Redesigning a nanobody against human HMCES

The target is the human abasic site processing protein HMCES.

Target sequence: CGRTSCHLPRDVLTRACAYQDRRGQQRLPEWRDPDKYCPSYNKSPQSNSPVLLSRLHFEKDADSSERIIAPMRWGLVPSWFKESDPSKLQFNTTNCRSDTVMEKRSFKVPLGKGRRCVVLADGFYEWQRCQGTNQRQPYFIYFPQIKTEKSGSIGAADSPENWEKVWDNWRLLTMAGIFDCWEPPEGGDVLYSYTIITVDSCKGLSDIHHRMPAILDGEEAVSKWLDFGEVSTQEALKLIHPTENITFHAVSSVVNNSRNNTPECLAPV

Starting nanobody, numbered sequentially along the chain: EVQLVESGGRLVRTGGSLRLSCAASGFTFSTYAMGWFRQAPGKEREVVAAISWSGGITWHADFVKGRFTISRDNAKNTVYLQMNSLKPEDTAVYYCAAKSYQFSDSPKEYDYWGQGTQVTVSS

This is the structural model for those sequences.
Amino acid sequence: CGRTSCHLPRDVLTRACAYQDRRGQQRLPEWRDPDKYCPSYNKSPQSNSPVLLSRLHFEKDADSSERIIAPMRWGLVPSWFKESDPSKLQFNTTNCRSDTVMEKRSFKVPLGKGRRCVVLADGFYEWQRCQGTNQRQPYFIYFPQIKTEKSGSIGAADSPENWEKVWDNWRLLTMAGIFDCWEPPEGGDVLYSYTIITVDSCKGLSDIHHRMPAILDGEEAVSKWLDFGEVSTQEALKLIHPTENITFHAVSSVVNNSRNNTPECLAPV
Amino acid sequence: EVQLVESGGRLVRTGGSLRLSCAASGFTFSTYAMGWFRQAPGKEREVVAAISWSGGITWHADFVKGRFTISRDNAKNTVYLQMNSLKPEDTAVYYCAAKSYQFSDSPKEYDYWGQGTQVTVSS
Repeated sequence: CGRTSCHLPRDVLTRACAYQDRRGQQRLPEWRDPDKYCPSYNKSPQSNSPVLLSRLHFEKDADSSERIIAPMRWGLVPSWFKESDPSKLQFNTTNCRSDTVMEKRSFKVPLGKGRRCVVLADGFYEWQRCQGTNQRQPYFIYFPQIKTEKSGSIGAADSPENWEKVWDNWRLLTMAGIFDCWEPPEGGDVLYSYTIITVDSCKGLSDIHHRMPAILDGEEAVSKWLDFGEVSTQEALKLIHPTENITFHAVSSVVNNSRNNTPECLAPV
Repeated sequence: EVQLVESGGRLVRTGGSLRLSCAASGFTFSTYAMGWFRQAPGKEREVVAAISWSGGITWHADFVKGRFTISRDNAKNTVYLQMNSLKPEDTAVYYCAAKSYQFSDSPKEYDYWGQGTQVTVSS
């Protein structure tokens, strides 16, 4: 997983993240650094994207079931990194394989500190390799959405106006992540950064790509992954598995250029 | 305390009309999608209609299309179900349900439920 869409305006995104705390009280997540949120149909590594994490990471004695939403850098920068420029990191931390997460220091250490987050997106992109050519077919992959009366089904090759209307009822994709906090050696603000945990693809996606993000399907899974105060690392890792509750459609090659930020990136072809 | 209180259910004749209301309190209604479900004796609870948090998108089950219309008034924290051309098959307890942001056809995904209102359609 190396490309996502997360394009909703901040206020709409916040409403989509409404949740209940452990006492059943309805809440919205509280933003940190909201000005760093850069909505786009075409997010790539090193860009900022919103994640959910427990309030307990920021406030002593906070209820660990309460959620913060914050933009973080995609591509985990370990707390032990010594260079002044995160782009000099010599290994790829865009993704973290679930089968080796406890063997890689860059991921094991923050995971052991309870630094679990939920990465938010409209969905993600993958490129299917076509046998016998160098051409690749991009797909947009997302939770199944309920069919609406105004524009027919999600994935219909309708006009852009009809596709825009589906976002009023869009179920956001929720992916399991690990984050870390890096203090630049020259001083300045702490850098929050994340990696997306990956698993083997489910059967439905195996023809597109052999890996998929670890998807947290439903509020129970999301709550348990976030709540490092009540849910141990060992128990949280049981949530990490493939899901078949996923759908996709082919998109045009417009998405290939990460500078393209238009609805055409995820429109069905 | 979250409450969803349905009203308007009664006995009506075949071909008649009825409007159900569901008054909501204890949560931020305007951020919730709303659904109407029904359950006849001996049957599973099934989705009848749903409406997005803004009211801009609706969905109706095929068995009620053209006859029932869901709507909402966010200023009054109320969701409605206008039921026209009623049939004996529509006899059921009707439930209002709320789900944060995005509606679903699955009852298990809804956060809050009302106690229901009985609709009986006589031949």

Every structure and binding outcome here is a computed prediction, not a measurement.

The first design makes the replacements Y32W in CDR1 and S104Y in CDR3. The starting nanobody has no reliable pose on HMCES, so neither old residue has contacts to describe. Can the pair be regarded as beneficial for engaging the target? No, it is predicted to be inconsequential. The pose remains uncertain, and the starting sequence stays the current lead.

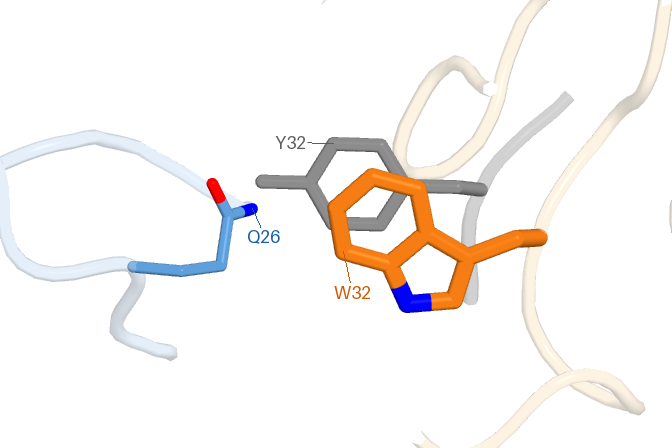
Y32W is shown with target Gln26, with the old side chain in gray, the new one in orange and the target in blue. These views use one predicted model apiece and draw its polar contacts as dashes; the text counts only contacts that most of the models share.

The next design pairs S104Y with S106R, replacing two CDR3 serines with no defined partners. Would the complex be more or less stable? Far more stable, by prediction, and this becomes the current lead. Binder Tyr104 rests against target Arg171, while binder Arg106 forms a salt bridge with target Asp217, despite the like charge of Arg171 nearby. Together they may anchor the loop.

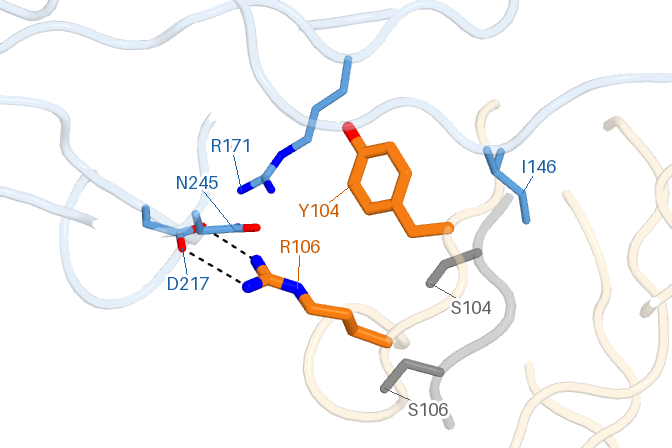
S104Y and S106R are shown with target Ile146, Arg171, Asp217 and Asn245.

Binder Gln102 lies against target Ala16 and Asn169 and hydrogen-bonds to the backbone of target Trp170. Should Q102Y, combined with R106S at the salt bridge, be considered a gain-of-binding variant? No, it loses a great deal of predicted binding. No dependable pose remains, and either replacement could be responsible.

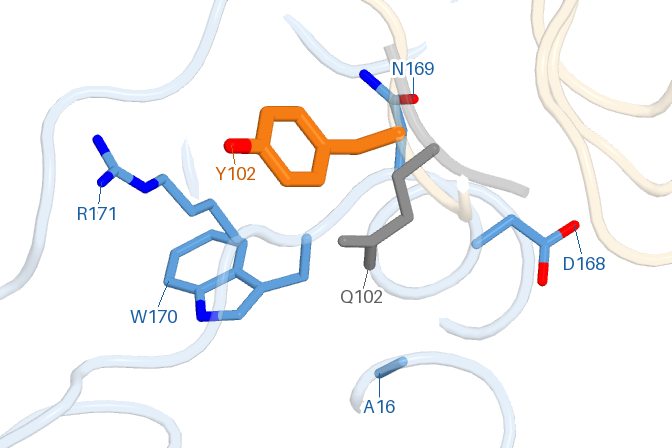
Q102Y is shown with target Ala16, Asp168, Asn169, Trp170 and Arg171.

Q102T puts a shorter polar residue in place of that same glutamine, again alongside R106S. Does this variant gain or lose affinity? Its predicted affinity falls sharply, and its placement is uncertain. Disturbing both the hydrogen bond and the salt bridge may leave too little to hold CDR3.

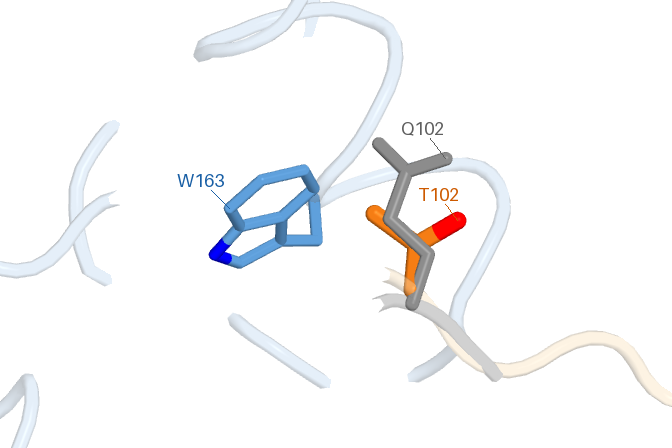
Q102T is shown with target Trp163, with the old binder overlaid on the new pose.

Binder Ser100 touches and hydrogen-bonds to target Gln26. Can S100V with R106S be regarded as beneficial? No, the pair is predicted to be highly detrimental. The nanobody finds no convincing position. Valine's branched side chain may sit awkwardly in the loop, though the missing arginine could also contribute.

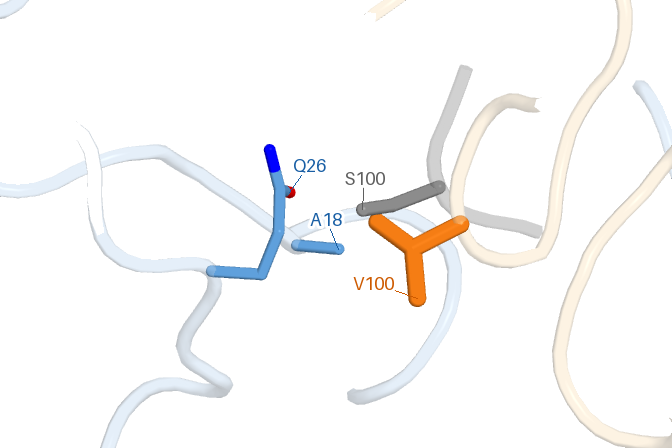
S100V is shown with target Ala18 and Gln26.

If S100G and R106S replaced those same residues, would the complex be more or less stable? Slightly less stable in the model. Binder Gly100 grazes target Ala18 and Gln26, Ser106 has no lasting partner, and binder Tyr112 gains a hydrogen bond to the backbone of target Gly24. Glycine and valine both lack serine's hydroxyl, so valine's much poorer result probably reflects its shape.

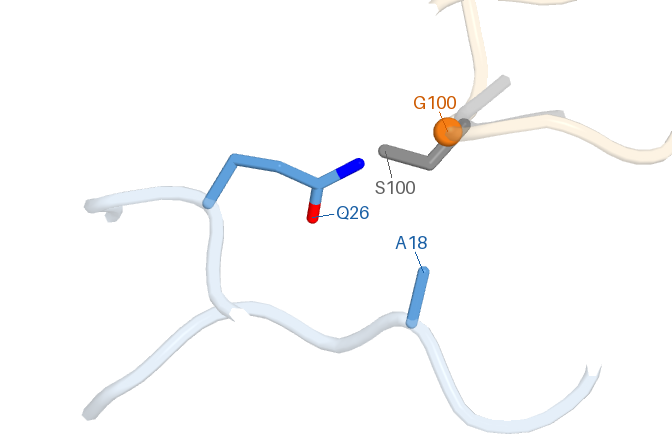
S100G is shown with target Ala18 and Gln26.

Another design combines S54R, K99R, R106S and D111N. Binder Ser54 and Lys99 have no regular contacts, Arg106 holds its salt bridge, and Asp111 leans on target Gln20. Is this a gain-of-binding variant? Yes, it gains slightly in predicted binding and becomes the current lead. Binder Asn111 hydrogen-bonds to target Gln20 and Gln26, Arg99 brushes target Ala18, and Arg54 and Ser106 stay unengaged. Binder Trp53 also gains a hydrogen bond to target Asp168. The added bonds may offset the lost salt bridge.

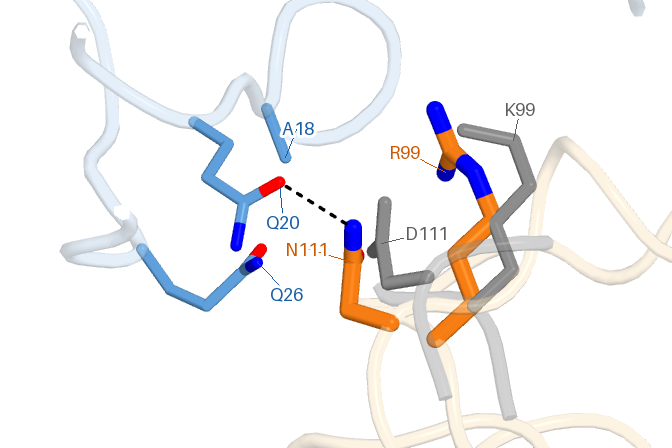
D111N and K99R are shown with target Ala18, Gln20 and Gln26.

Binder Phe103 sits against target Ile146 and Asn169, with its backbone bonded to the latter, while Arg54 and Lys108 lack steady partners. Does the R54H, F103M and K108S variant gain or lose affinity? It loses a little predicted affinity. Binder His54 hydrogen-bonds to target Asp168, but Met103 gives up target Ile146. Binder Trp59 and Ser100 also lose hydrogen bonds, which may tip the balance.

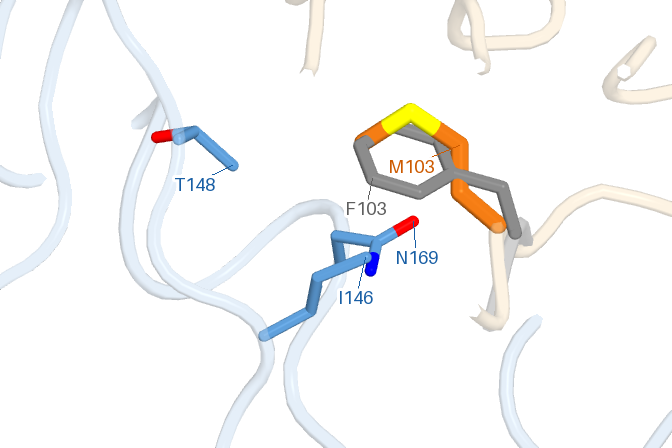
F103M is shown with target Ile146, Thr148 and Asn169.

Can R54H with F103I, at the same arginine and phenylalanine, be regarded as beneficial? No, the predicted effect is inconsequential. Binder Ile103 fits against target Ile146 and Thr148, His54 bonds to target Asp168, and the CDR2 backbone reaches target Ser151. Binder Trp59 and His60 lose bonds to target Lys147 and Glu149, so gains and losses seem to cancel.

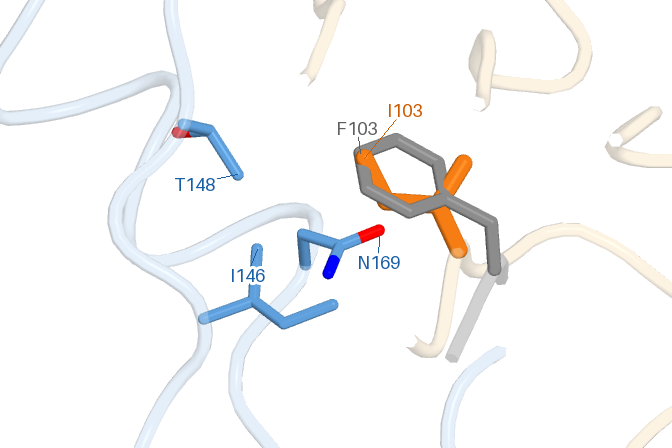
F103I is shown with target Ile146, Thr148 and Asn169.

Next come T28D, S52A, W59Y and S100P. Binder Thr28 and Ser52 have no persistent contacts, Trp59 meets target Ile146 and bonds to the backbone of target Lys147, and Ser100 bonds to target Gln26. Would the complex be more or less stable? More stable, by prediction, and all four enter the current lead. Binder Pro100 nestles against target Ala18 and Gln26, Tyr59 covers target Ile146 and Lys147, and Ala52 skims target Asn169, while Asp28 stays free. Binder Lys65 gains a salt bridge to target Glu149. Proline may favor a useful loop shape, although its contribution is not isolated.

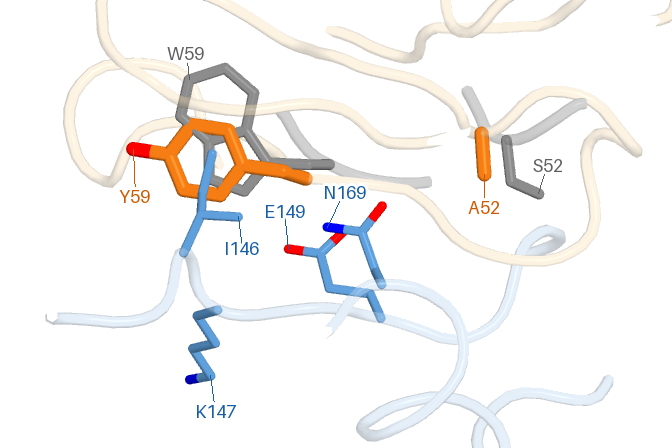
W59Y and S52A are shown with target Ile146, Lys147, Glu149 and Asn169.

In this lead, binder Arg54 and Arg99 have no steady partners, and Glu109 only grazes target Arg171, Gly218 and Glu219. Should R54H, R99V and E109D be considered a gain of binding? No, predicted binding slips slightly. None of the new residues engages the target. Binder Gln102 loses a hydrogen bond to the backbone of target Asp168, suggesting an indirect effect.

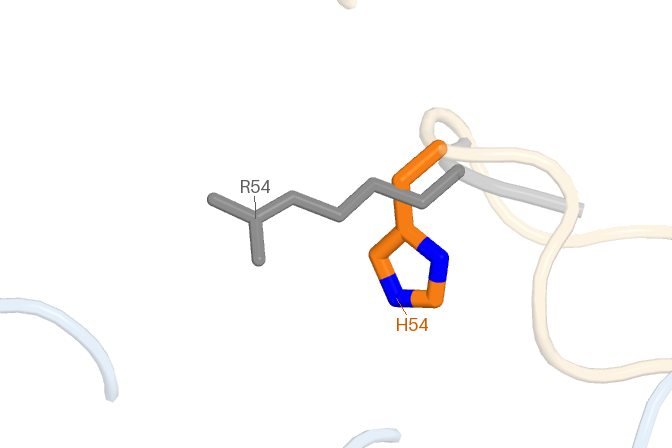
R54H is shown, with no target residue close enough to draw.

Binder Phe103 now touches target Ile146, Thr148 and Asn169, while Lys108 remains unengaged. Does the F103M and K108S variant gain or lose affinity? Neither, as predicted affinity is about unchanged. Binder Met103 retains target Thr148 and the backbone bond to target Asn169, so an aromatic ring appears dispensable. Binder Gly56 and His60 lose hydrogen bonds, and the contacts do not explain why that costs so little.

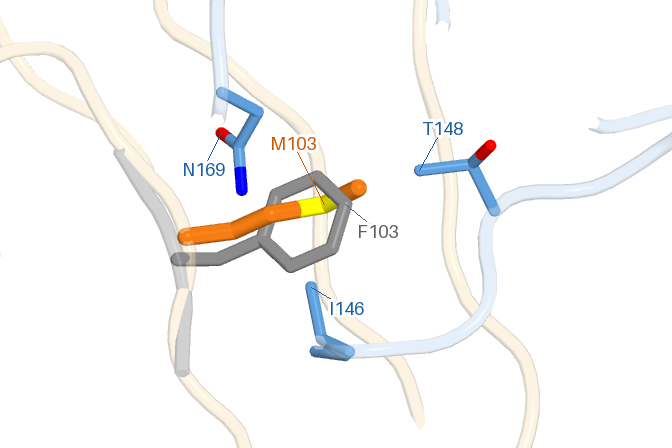
F103M is shown with target Ile146, Thr148 and Asn169.

F103I, S106R and E109D replace that phenylalanine, the idle serine and the lightly touching glutamate. Can they be regarded as beneficial? Yes, they are predicted to be beneficial and pass into the current lead. Binder Arg106 restores the salt bridge to target Asp217, Ile103 lies against target Ile146 and Thr148, and Asp109 makes no lasting contact. Binder Tyr112 adds hydrogen bonds to target Gln20 and Gly24. The salt bridge is a plausible contributor, but the credit belongs to the set.

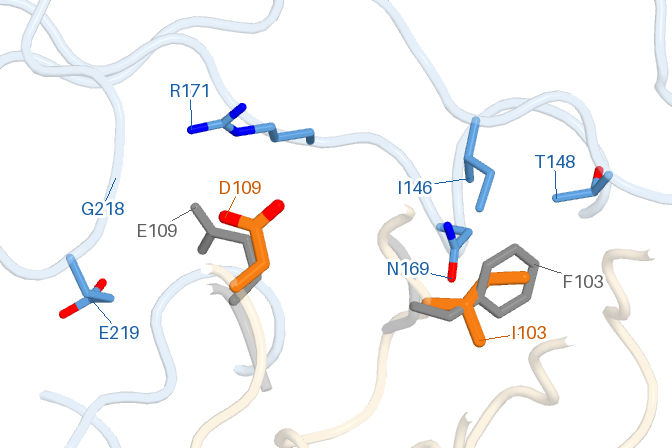
F103I and E109D are shown with target Ile146, Thr148, Asn169, Arg171, Gly218 and Glu219.

Binder Arg54 now forms a salt bridge with target Glu164, close to the like charge of target Arg15. With R54H alone, would the complex be more or less stable? About equally stable in the model, so the lead stands. Binder His54 hydrogen-bonds to target Asp168, apparently an even trade for a salt bridge that came with some repulsion.

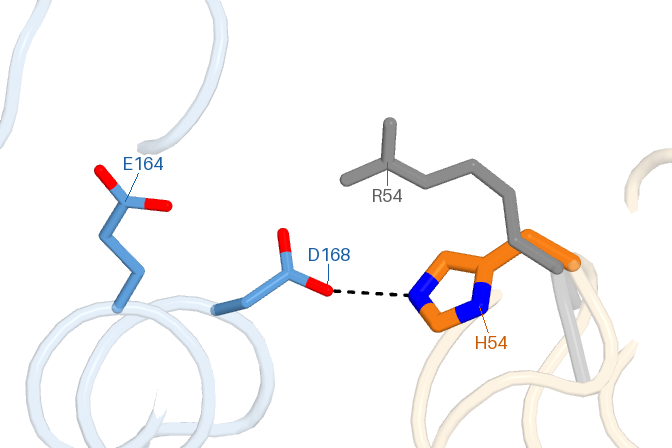
R54H is shown with target Glu164 and Asp168.

Binder Ile103 contacts target Ile146 and Thr148. Should I103M alone be considered a gain-of-binding variant? No, its predicted effect is neutral. Binder Met103 exchanges packing against target Ile146 for target Asn169 and keeps its backbone bond, probably an equivalent fit.

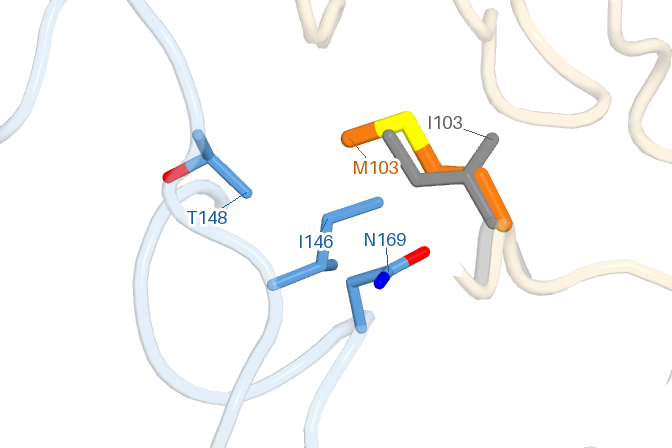
I103M is shown with target Ile146, Thr148 and Asn169.

Does a variant replacing both of those residues, R54H with I103M, gain or lose affinity? It gains predicted affinity and becomes the current lead. Binder His54 bonds to target Asp168, Met103 touches target Ile146 and Asn169, and the backbones of binder Gly55 and Gly56 hydrogen-bond to target Ser151. Neither replacement produces those backbone bonds alone in this lead, so together they may let CDR2 settle more closely.

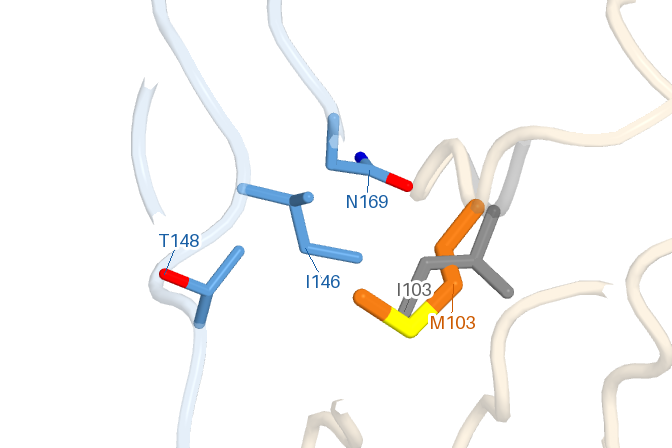
I103M is shown with target Ile146, Thr148 and Asn169.

Binder Gly55 bonds to target Ser151, and Tyr104 rests on target Arg171. Can G55H with Y104E be regarded as beneficial? No, the pair is predicted to be strongly detrimental. Binder Glu104 still touches the arginine but forms no salt bridge. Binder His55 has no stable contact, and its neighbors His54 and Gly56 lose their hydrogen bonds. The turn may need glycine's flexibility, the arginine may prefer an aromatic face, or both.

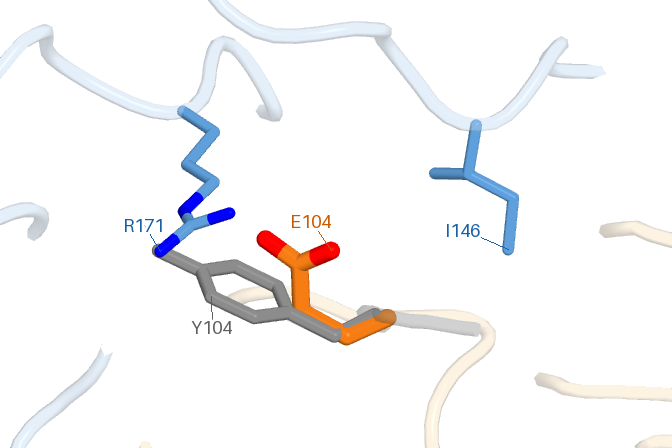
Y104E is shown with target Ile146 and Arg171.

Binder Gly35 has no regular contact, Met103 meets target Ile146 and Asn169, and Arg106 pairs with target Asp217. With G35A, M103F and R106S, would the complex be more or less stable? Less stable, by prediction. Binder Phe103 keeps methionine's contacts and adds target Thr148, while Ala35 and Ser106 are unengaged. The lost salt bridge is a likely cause, though the other replacements may matter.

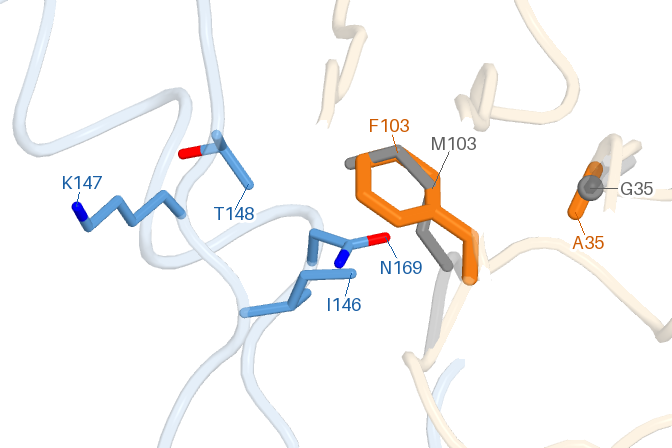
M103F and G35A are shown with target Ile146, Lys147, Thr148 and Asn169.

The best design overall is the lead produced by R54H with I103M. Relative to the start it carries T28D, S52A, S54H, W59Y, K99R, S100P, F103M, S104Y, S106R, E109D and D111N. It is predicted to bind far better, with a confidently modelled interface.

Final sequence: EVQLVESGGRLVRTGGSLRLSCAASGFDFSTYAMGWFRQAPGKEREVVAAIAWHGGITYHADFVKGRFTISRDNAKNTVYLQMNSLKPEDTAVYYCAARPYQMYDRPKDYNYWGQGTQVTVSS

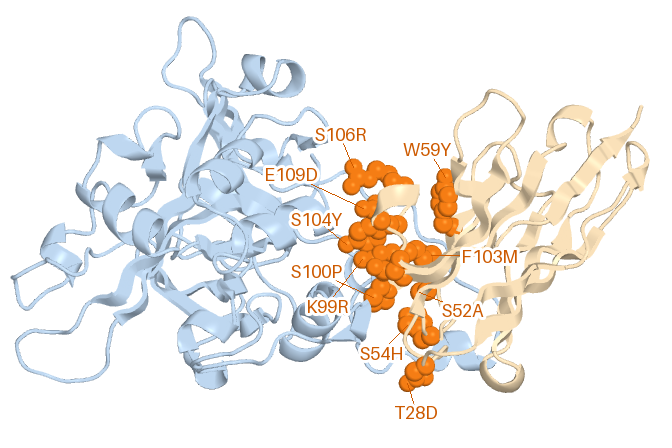
The final complex is shown with the target in pale blue, the binder in pale orange and side chains that differ from the start as orange spheres.

Against HMCES, the predictions favor an interface carried mainly by CDR3 and CDR2. In CDR3, they favor an aromatic Tyr104 against target Arg171, a positive Arg106 reaching target Asp217, and a polar Gln102 bonding to the backbone of target Trp170. Binder position 103 suits a hydrophobic side chain near target Ile146, with methionine ahead of isoleucine when His54 is present. Binder Pro100 fits against target Ala18 and Gln26, while Tyr32, Asn111 and Tyr112 supply hydrogen bonds to the target's Gln20 and Gln26 patch.

Around CDR2, the predictions favor binder His54 bonding to target Asp168, glycines at 55 and 56 offering their backbones to target Ser151, and Ile57 and Tyr59 providing packing. Binder Thr58, His60 and Lys65 give target Glu149 polar and positive partners. The changes to avoid are valine at 100, G55H together with Y104E, and replacing Gln102 while also removing Arg106.